The target was an ECF-subfamily RNA polymerase sigma-70 factor from Streptomyces, possibly a single domain of it.

Target sequence: MHARIRAGDPDAFRELFRDHAQLVYRHAVRTTGDWSAAEDVVSLTFLEAWRLRGKLRDEGASPRPWLMGIAVDDLVREPIR

Starting antibody Fv, numbered sequentially along each chain (H: heavy, L: light; target residues carry no prefix): VH: QVQLVQSGAEVKKPGASVKVSCKASGYTFTDYNMSWVRQAPGQGLEWMGVISYDGNTVYAQKLQGRVTMTTDTSTSTAYMELRSLRSDDTAVYYCARLELGILDVWGQGTTVTVSS VL: DIQMTQSPSSLSASVGDRVTITCRASEDIDRALSWYQQKPGKAPKLLIYAASYLETGVPSRFSGSGSGTDFTLTISSLQPEDFATYYCQQFDQLLTFGQGTKLEIK

All structures and binding outcomes here were computed, not measured.

Round 1 swapped N to Y at position H:56 and L to W at position L:95. H:N56 had hydrogen-bonded to the V76 backbone and rested against V76 and P79, while L:L95 grazed V72. Set against the starting design, the first incumbent, the variant was predicted to bind far more weakly. It had no reliable pose; either ring may have been too bulky.

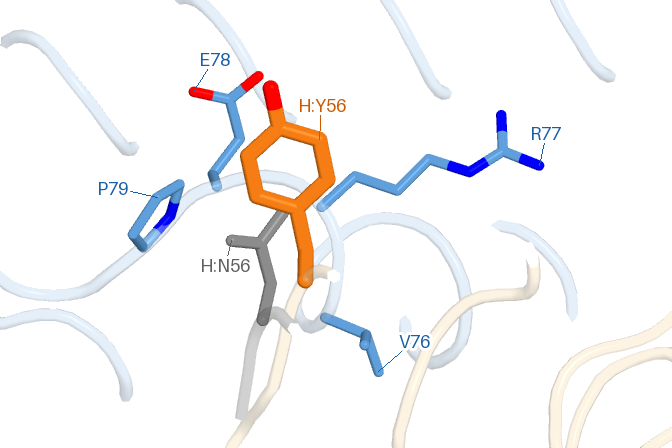
N to Y at H:56 near V76 and P79, with the old side chain gray, the new one orange and target residues blue. These views use one predicted model apiece and draw its polar contacts as dashes; a bond that most other predictions lack is treated as absent in the text.

Round 2 swapped G to N at position H:101, which skimmed G69 and D73, and E to D at position L:27, which formed a salt bridge with R30. Predicted affinity fell steeply, and no convincing pose emerged. The glycine may have left no room for a side chain, or the shorter aspartate may have fallen short of R30.

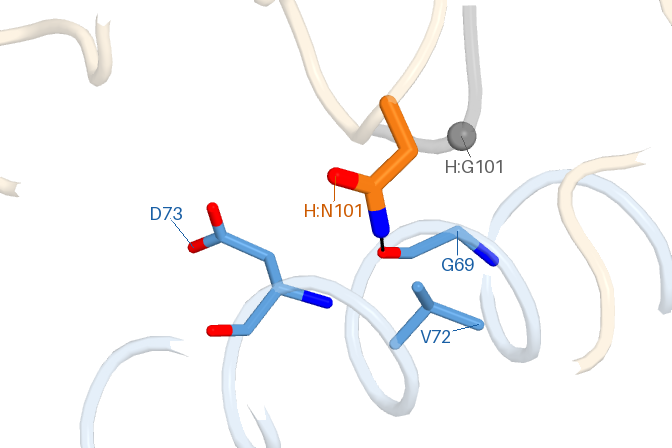
G to N at H:101 beside G69, V72 and D73.

Round 3 swapped N to L at position H:56, the hydrogen-bond partner of V76, and Y to W at position L:49, a framework residue lying against R57. The prediction was that binding weakened. The complex could not be modelled dependably. Leucine cannot make asparagine's side-chain hydrogen bond, though the larger tryptophan was equally suspect.

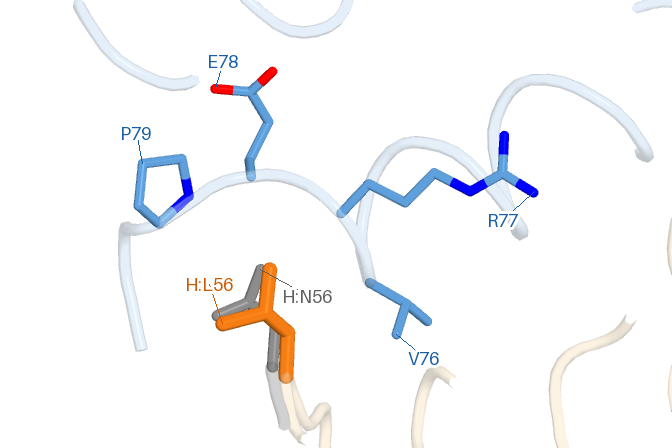
N to L at H:56 near V76 and P79.

Round 4 swapped V to H at position H:58 and L to T at position H:100. H:V58 had touched T31 and V76; H:L100 had covered G69 and I70 and bonded to D73 through its backbone. Predicted binding was indistinguishable from the incumbent's, so the incumbent stayed. Histidine kept T31, and threonine kept G69 and the backbone bond, suggesting that the lost V76 and I70 contacts were dispensable.

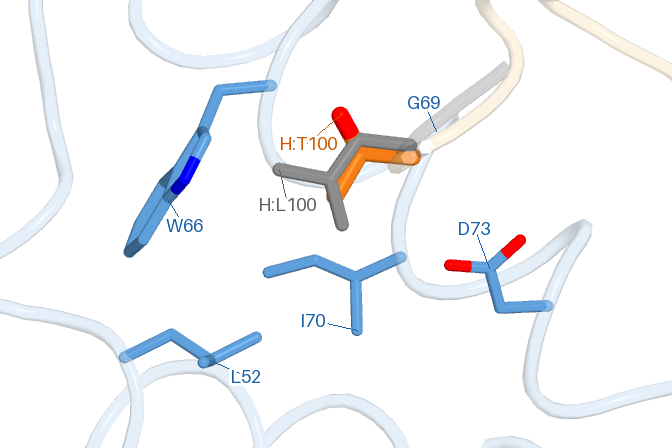
L to T at H:100 near G69, I70 and D73.

Round 5 swapped Q to R at position L:93 and L to E at position L:94. L:Q93 had lain against H27 and R30, hydrogen-bonding to the latter, and L:L94 had touched T31. Computed affinity dropped sharply, with no trustworthy pose. Arginine may have been repelled by R30, and glutamate may have buried a charge against T31.

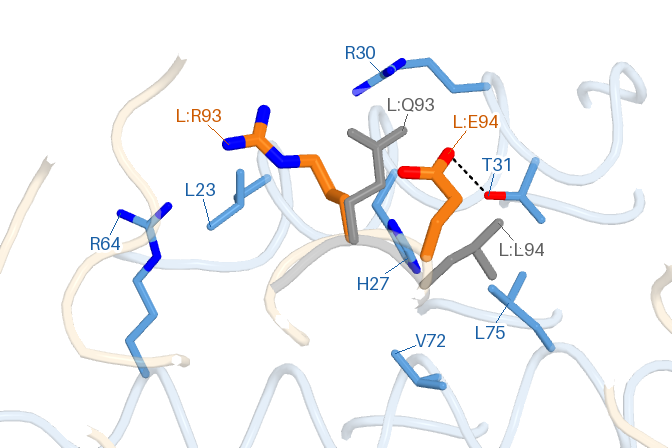
Q to R at L:93 and L to E at L:94 near H27, R30 and T31.

Round 6 swapped F to Y at position L:91, which sat on P65, and Q to L at position L:93, beside H27 and R30. The model indicated stronger binding, and the variant became the incumbent. Tyrosine stayed on P65, leucine kept both neighbours without the hydrogen bond, and L:D28 gained a salt bridge with R64. Nonpolar contact with the H27 ring and R30 stalk apparently sufficed, though neither swap could be credited alone.

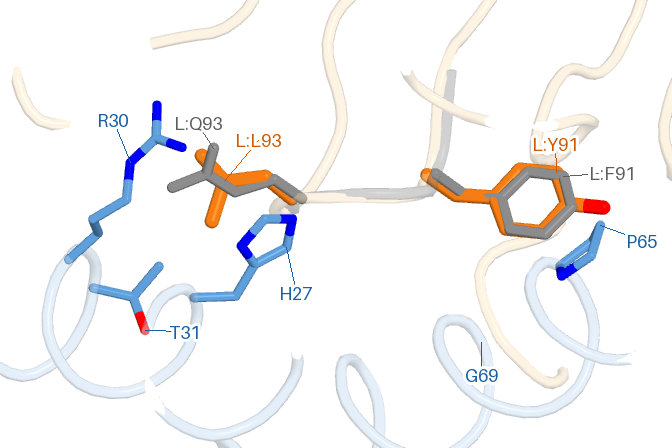
Q to L at L:93 and F to Y at L:91 with H27, R30 and P65.

Round 7 swapped L to I at position H:100, over G69 and I70, and G to F at position H:101, which brushed G69, V72 and D73. Predicted binding was far inferior to the incumbent's, and the pose was unresolved. Since a β-branched threonine had been tolerated at H:100, a ring crowding the target helix at H:101 seemed the likelier cause.

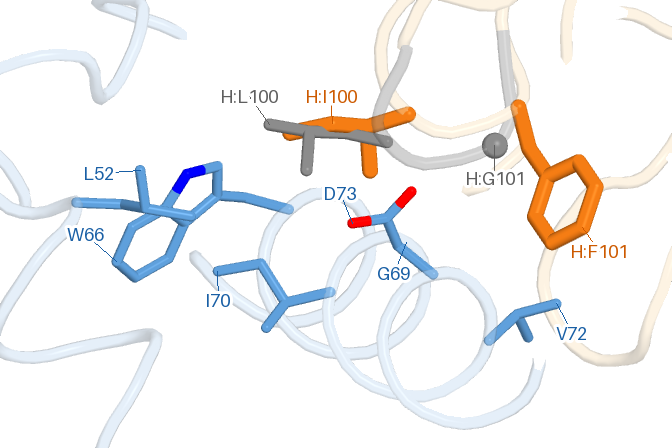
L to I at H:100 and G to F at H:101 near G69, I70 and D73.

Round 8 swapped D to R at position H:54, which had no stable contact, and Y to N at position L:53, which by then lay against E59 and bonded to its backbone. Modelled affinity rose, and both swaps were carried forward. Arginine formed a salt bridge with E78, and asparagine settled against D58. Replacing a negative charge with a positive one near E78 plausibly helped.

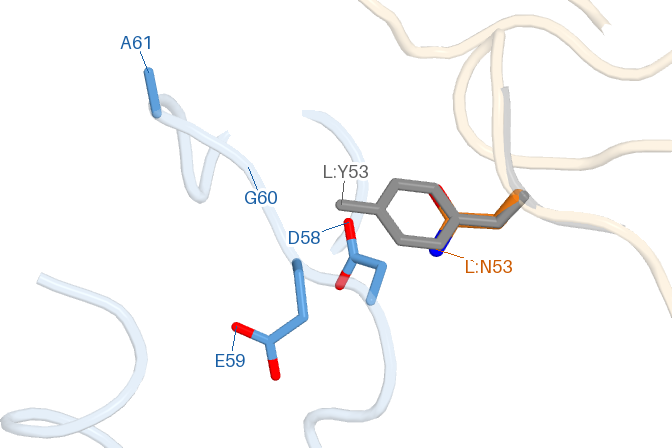
Y to N at L:53 beside D58 and E59.

Round 9 swapped A to L at position L:32, which touched P65, and L to D at position L:93, against H27 and R30. The pair was predicted to weaken binding greatly and gave no credible pose. Leucine may have overfilled the space by P65, while aspartate, despite complementing R30's charge, offered little nonpolar surface.

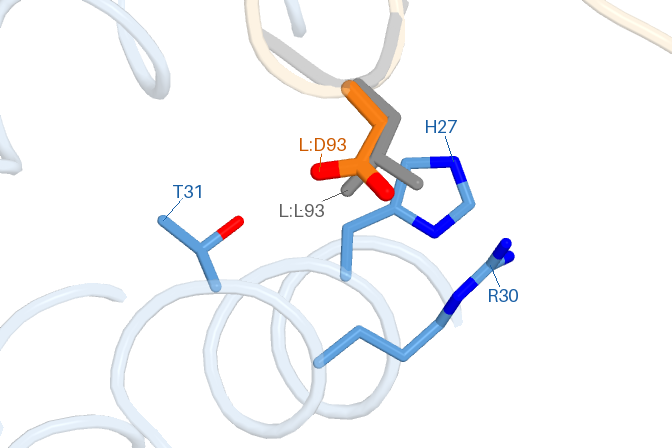
L to D at L:93, superimposed on the incumbent's pose, near H27, R30 and T31.

Round 10 swapped I to Y at position L:29, which grazed R64, and L to I at position L:93, still against H27 and R30. Computed binding proved much poorer than the incumbent's. Both new residues kept their predecessors' contacts, which therefore did not explain the loss.

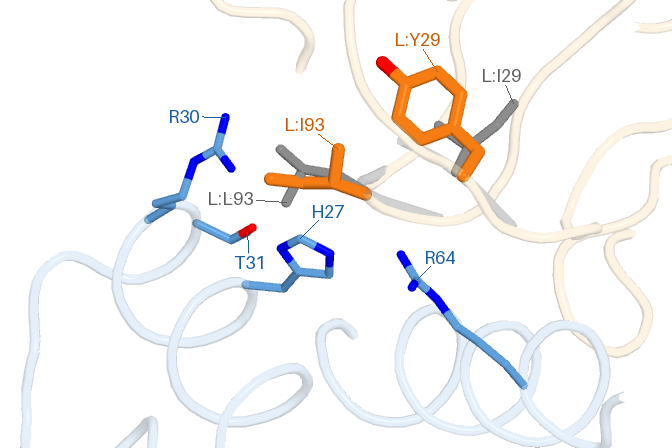
L to I at L:93 and I to Y at L:29 with H27, R30 and R64.

Round 11 swapped N to T at position L:53, against D58, and L to W at position L:94, against T31. Predicted affinity was greatly lowered. Threonine only skimmed E59. Tryptophan hydrogen-bonded to T31 and reached V72, L75 and V76, but H:N33 lost its bond to the D73 backbone and H:N56 its packing against V76. The large ring may have won its contacts by displacing the heavy chain.

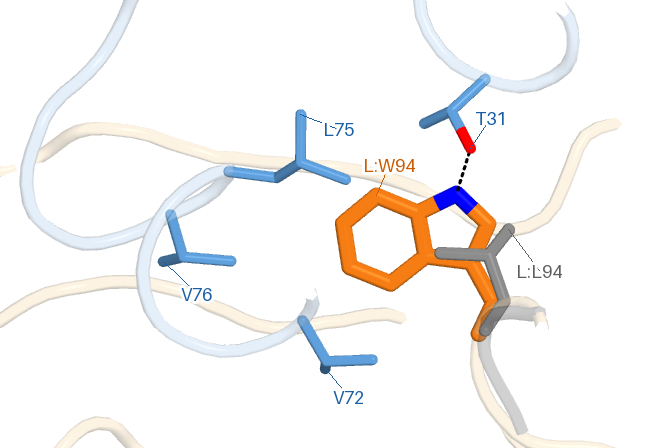
L to W at L:94 among T31, V72, L75 and V76.

Round 12 swapped L to M at position H:100, over G69 and I70, and A to M at position L:32, on P65. The calculation pointed to much weaker binding, without a dependable pose. Both enlargements of L:32 had now fared badly, hinting at tight space, although neither was tested alone.

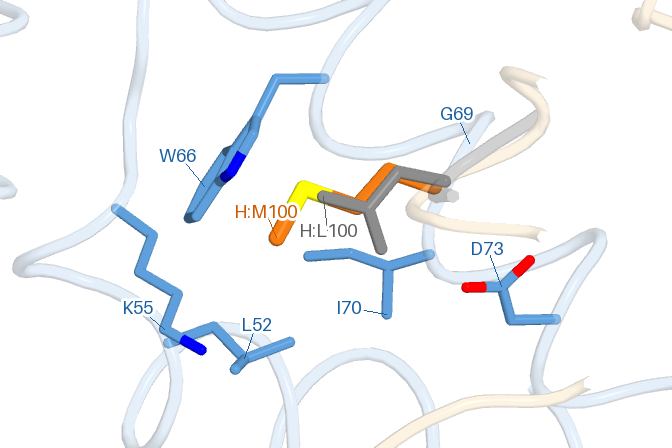
L to M at H:100 near G69, I70 and D73.

Round 13 swapped R to N at position H:54, the salt-bridge partner of E78, and N to K at position L:53, against D58. Predicted binding was inferior to the incumbent's. Asparagine still touched E78, and lysine touched D58 without pairing with its charge. Losing one salt bridge and gaining none may have accounted for the decline.

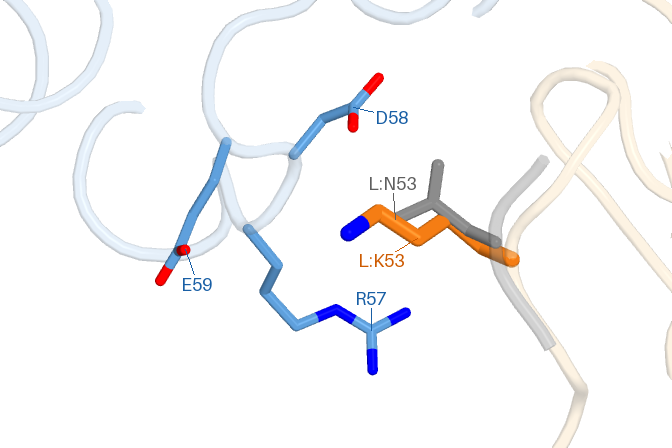
N to K at L:53 near R57, D58 and E59.

Round 14 swapped G to I at position H:101, close to G69 and D73, and D to E at position L:30, which hydrogen-bonded to S62 and touched R64. Modelled affinity fell heavily, and the pose was uncertain. Every side chain tried at H:101 had accompanied a large loss, suggesting crowding, though glutamate might also have overshot S62.

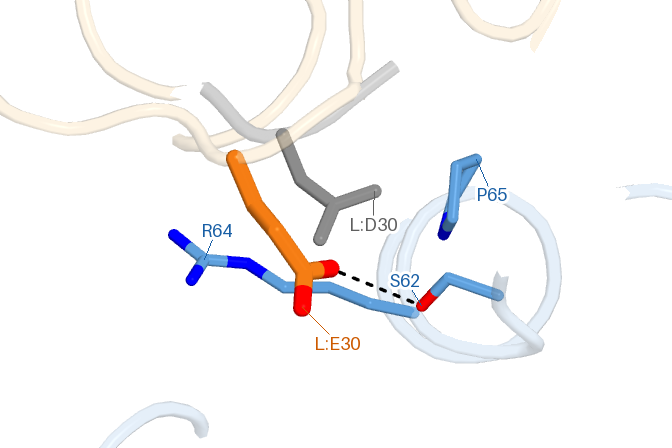
D to E at L:30 with S62, R64 and P65.

Round 15 swapped V to K at position H:58, then against L75 and V76, and R to E at position L:31, which grazed P65. The prediction was that binding strengthened, making this the incumbent. Lysine hydrogen-bonded to the T31 backbone, and glutamate lightly touched G60, A61, S62 and P65. Elsewhere L:E55 paired with R57, L:Y49 reached D58 and L:N53 bonded to the E59 backbone. The lysine's bond, a closer fit along this target loop, or both may have helped.

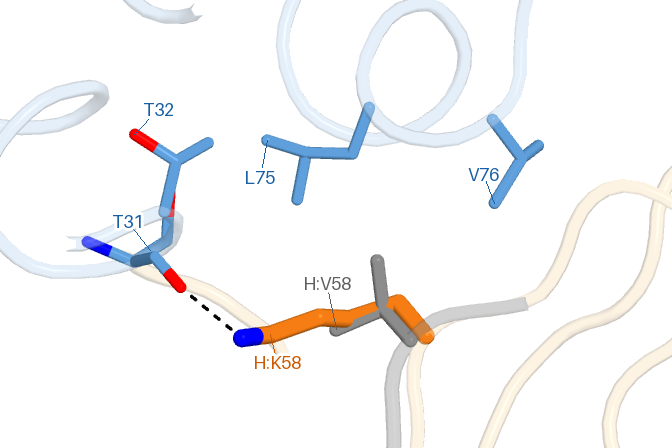
V to K at H:58 near T31, L75 and V76.

Round 16 swapped S to G at position H:52 and N to R at position H:56. Both old residues had touched V76 and bonded to its backbone, and H:N56 also bonded to E78. Predicted binding matched that of the incumbent, which was retained. Glycine hardly reached V76, while arginine lay against V76 and E78. New contacts, H:N33 with V76 and L:E31 with the A61 backbone, may have offset the lost bonds.

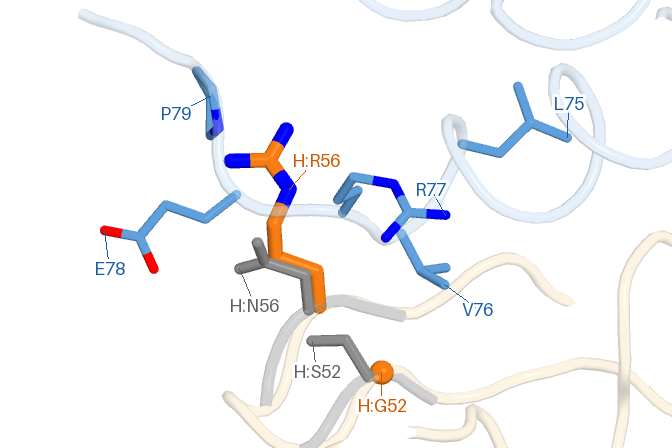
N to R at H:56 and S to G at H:52 near V76 and E78.

Round 17 swapped L to H at position H:100, over G69 and I70, and N to Y at position L:53, which touched D58 and bonded to the E59 backbone. Computed affinity was lowered. Histidine kept the old contacts and added a hydrogen bond to D73. Tyrosine spread across D58, E59 and G60, bonding to the G60 backbone instead, while L:Y49 lost D58. The largely richer contacts did not explain the decline.

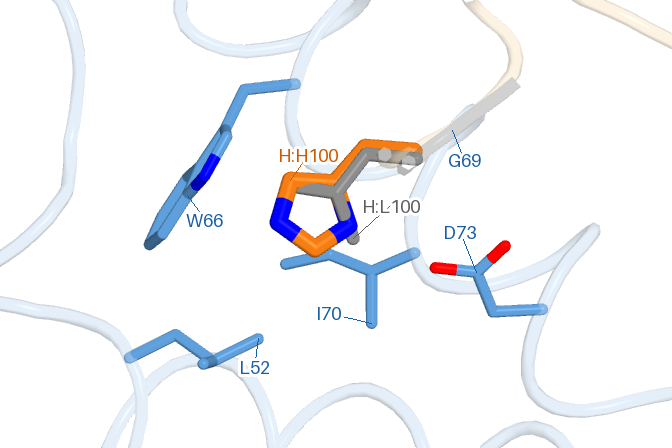
L to H at H:100 near G69, I70 and D73.

The best design came from round 15 and was predicted to bind far better than the start, with a confidently modelled interface. It carried H:R54, H:K58, L:E31, L:N53, L:Y91 and L:L93.

Final sequence: VH: QVQLVQSGAEVKKPGASVKVSCKASGYTFTDYNMSWVRQAPGQGLEWMGVISYRGNTKYAQKLQGRVTMTTDTSTSTAYMELRSLRSDDTAVYYCARLELGILDVWGQGTTVTVSS VL: DIQMTQSPSSLSASVGDRVTITCRASEDIDEALSWYQQKPGKAPKLLIYAASNLETGVPSRFSGSGSGTDFTLTISSLQPEDFATYYCQQYDLLLTFGQGTKLEIK

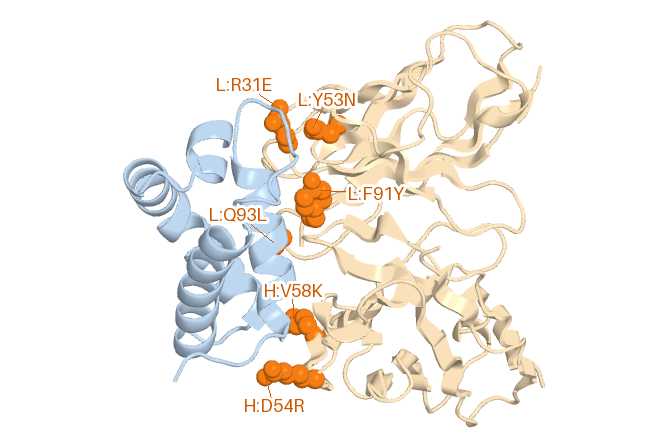
The whole final complex, target pale blue and binder pale orange, with side chains differing from the start as orange spheres.

The predictions favored acidic side chains facing the target's arginines: L:E27 at R30, L:D92 at R64, and L:E55 and H:E99 at R57, with L:D30 bonding to S62. They favored leucines at L:93 and L:94 against H27, R30 and T31, tyrosine at L:91 and a small alanine at L:32 on P65, and L:Y49 against R57 and D58. H:L100 covered G69 and I70, although threonine was tolerated.

Polar side chains suited the target's exposed backbone: H:N33 at D73, H:S52 and H:N56 at V76, H:K58 at T31 and L:N53 at E59, though the bonds from H:52 and H:56 appeared replaceable. Arginine was favored at H:54, but its salt bridge with E78 was not among the final model's contacts.

With the caveat that all swaps came in pairs, the predictions argued against any side chain at H:101, added bulk at L:32 or L:94, charge at L:93 or L:94, hydrophobic replacements at H:56, and changing the length of the acids at L:27 and L:30.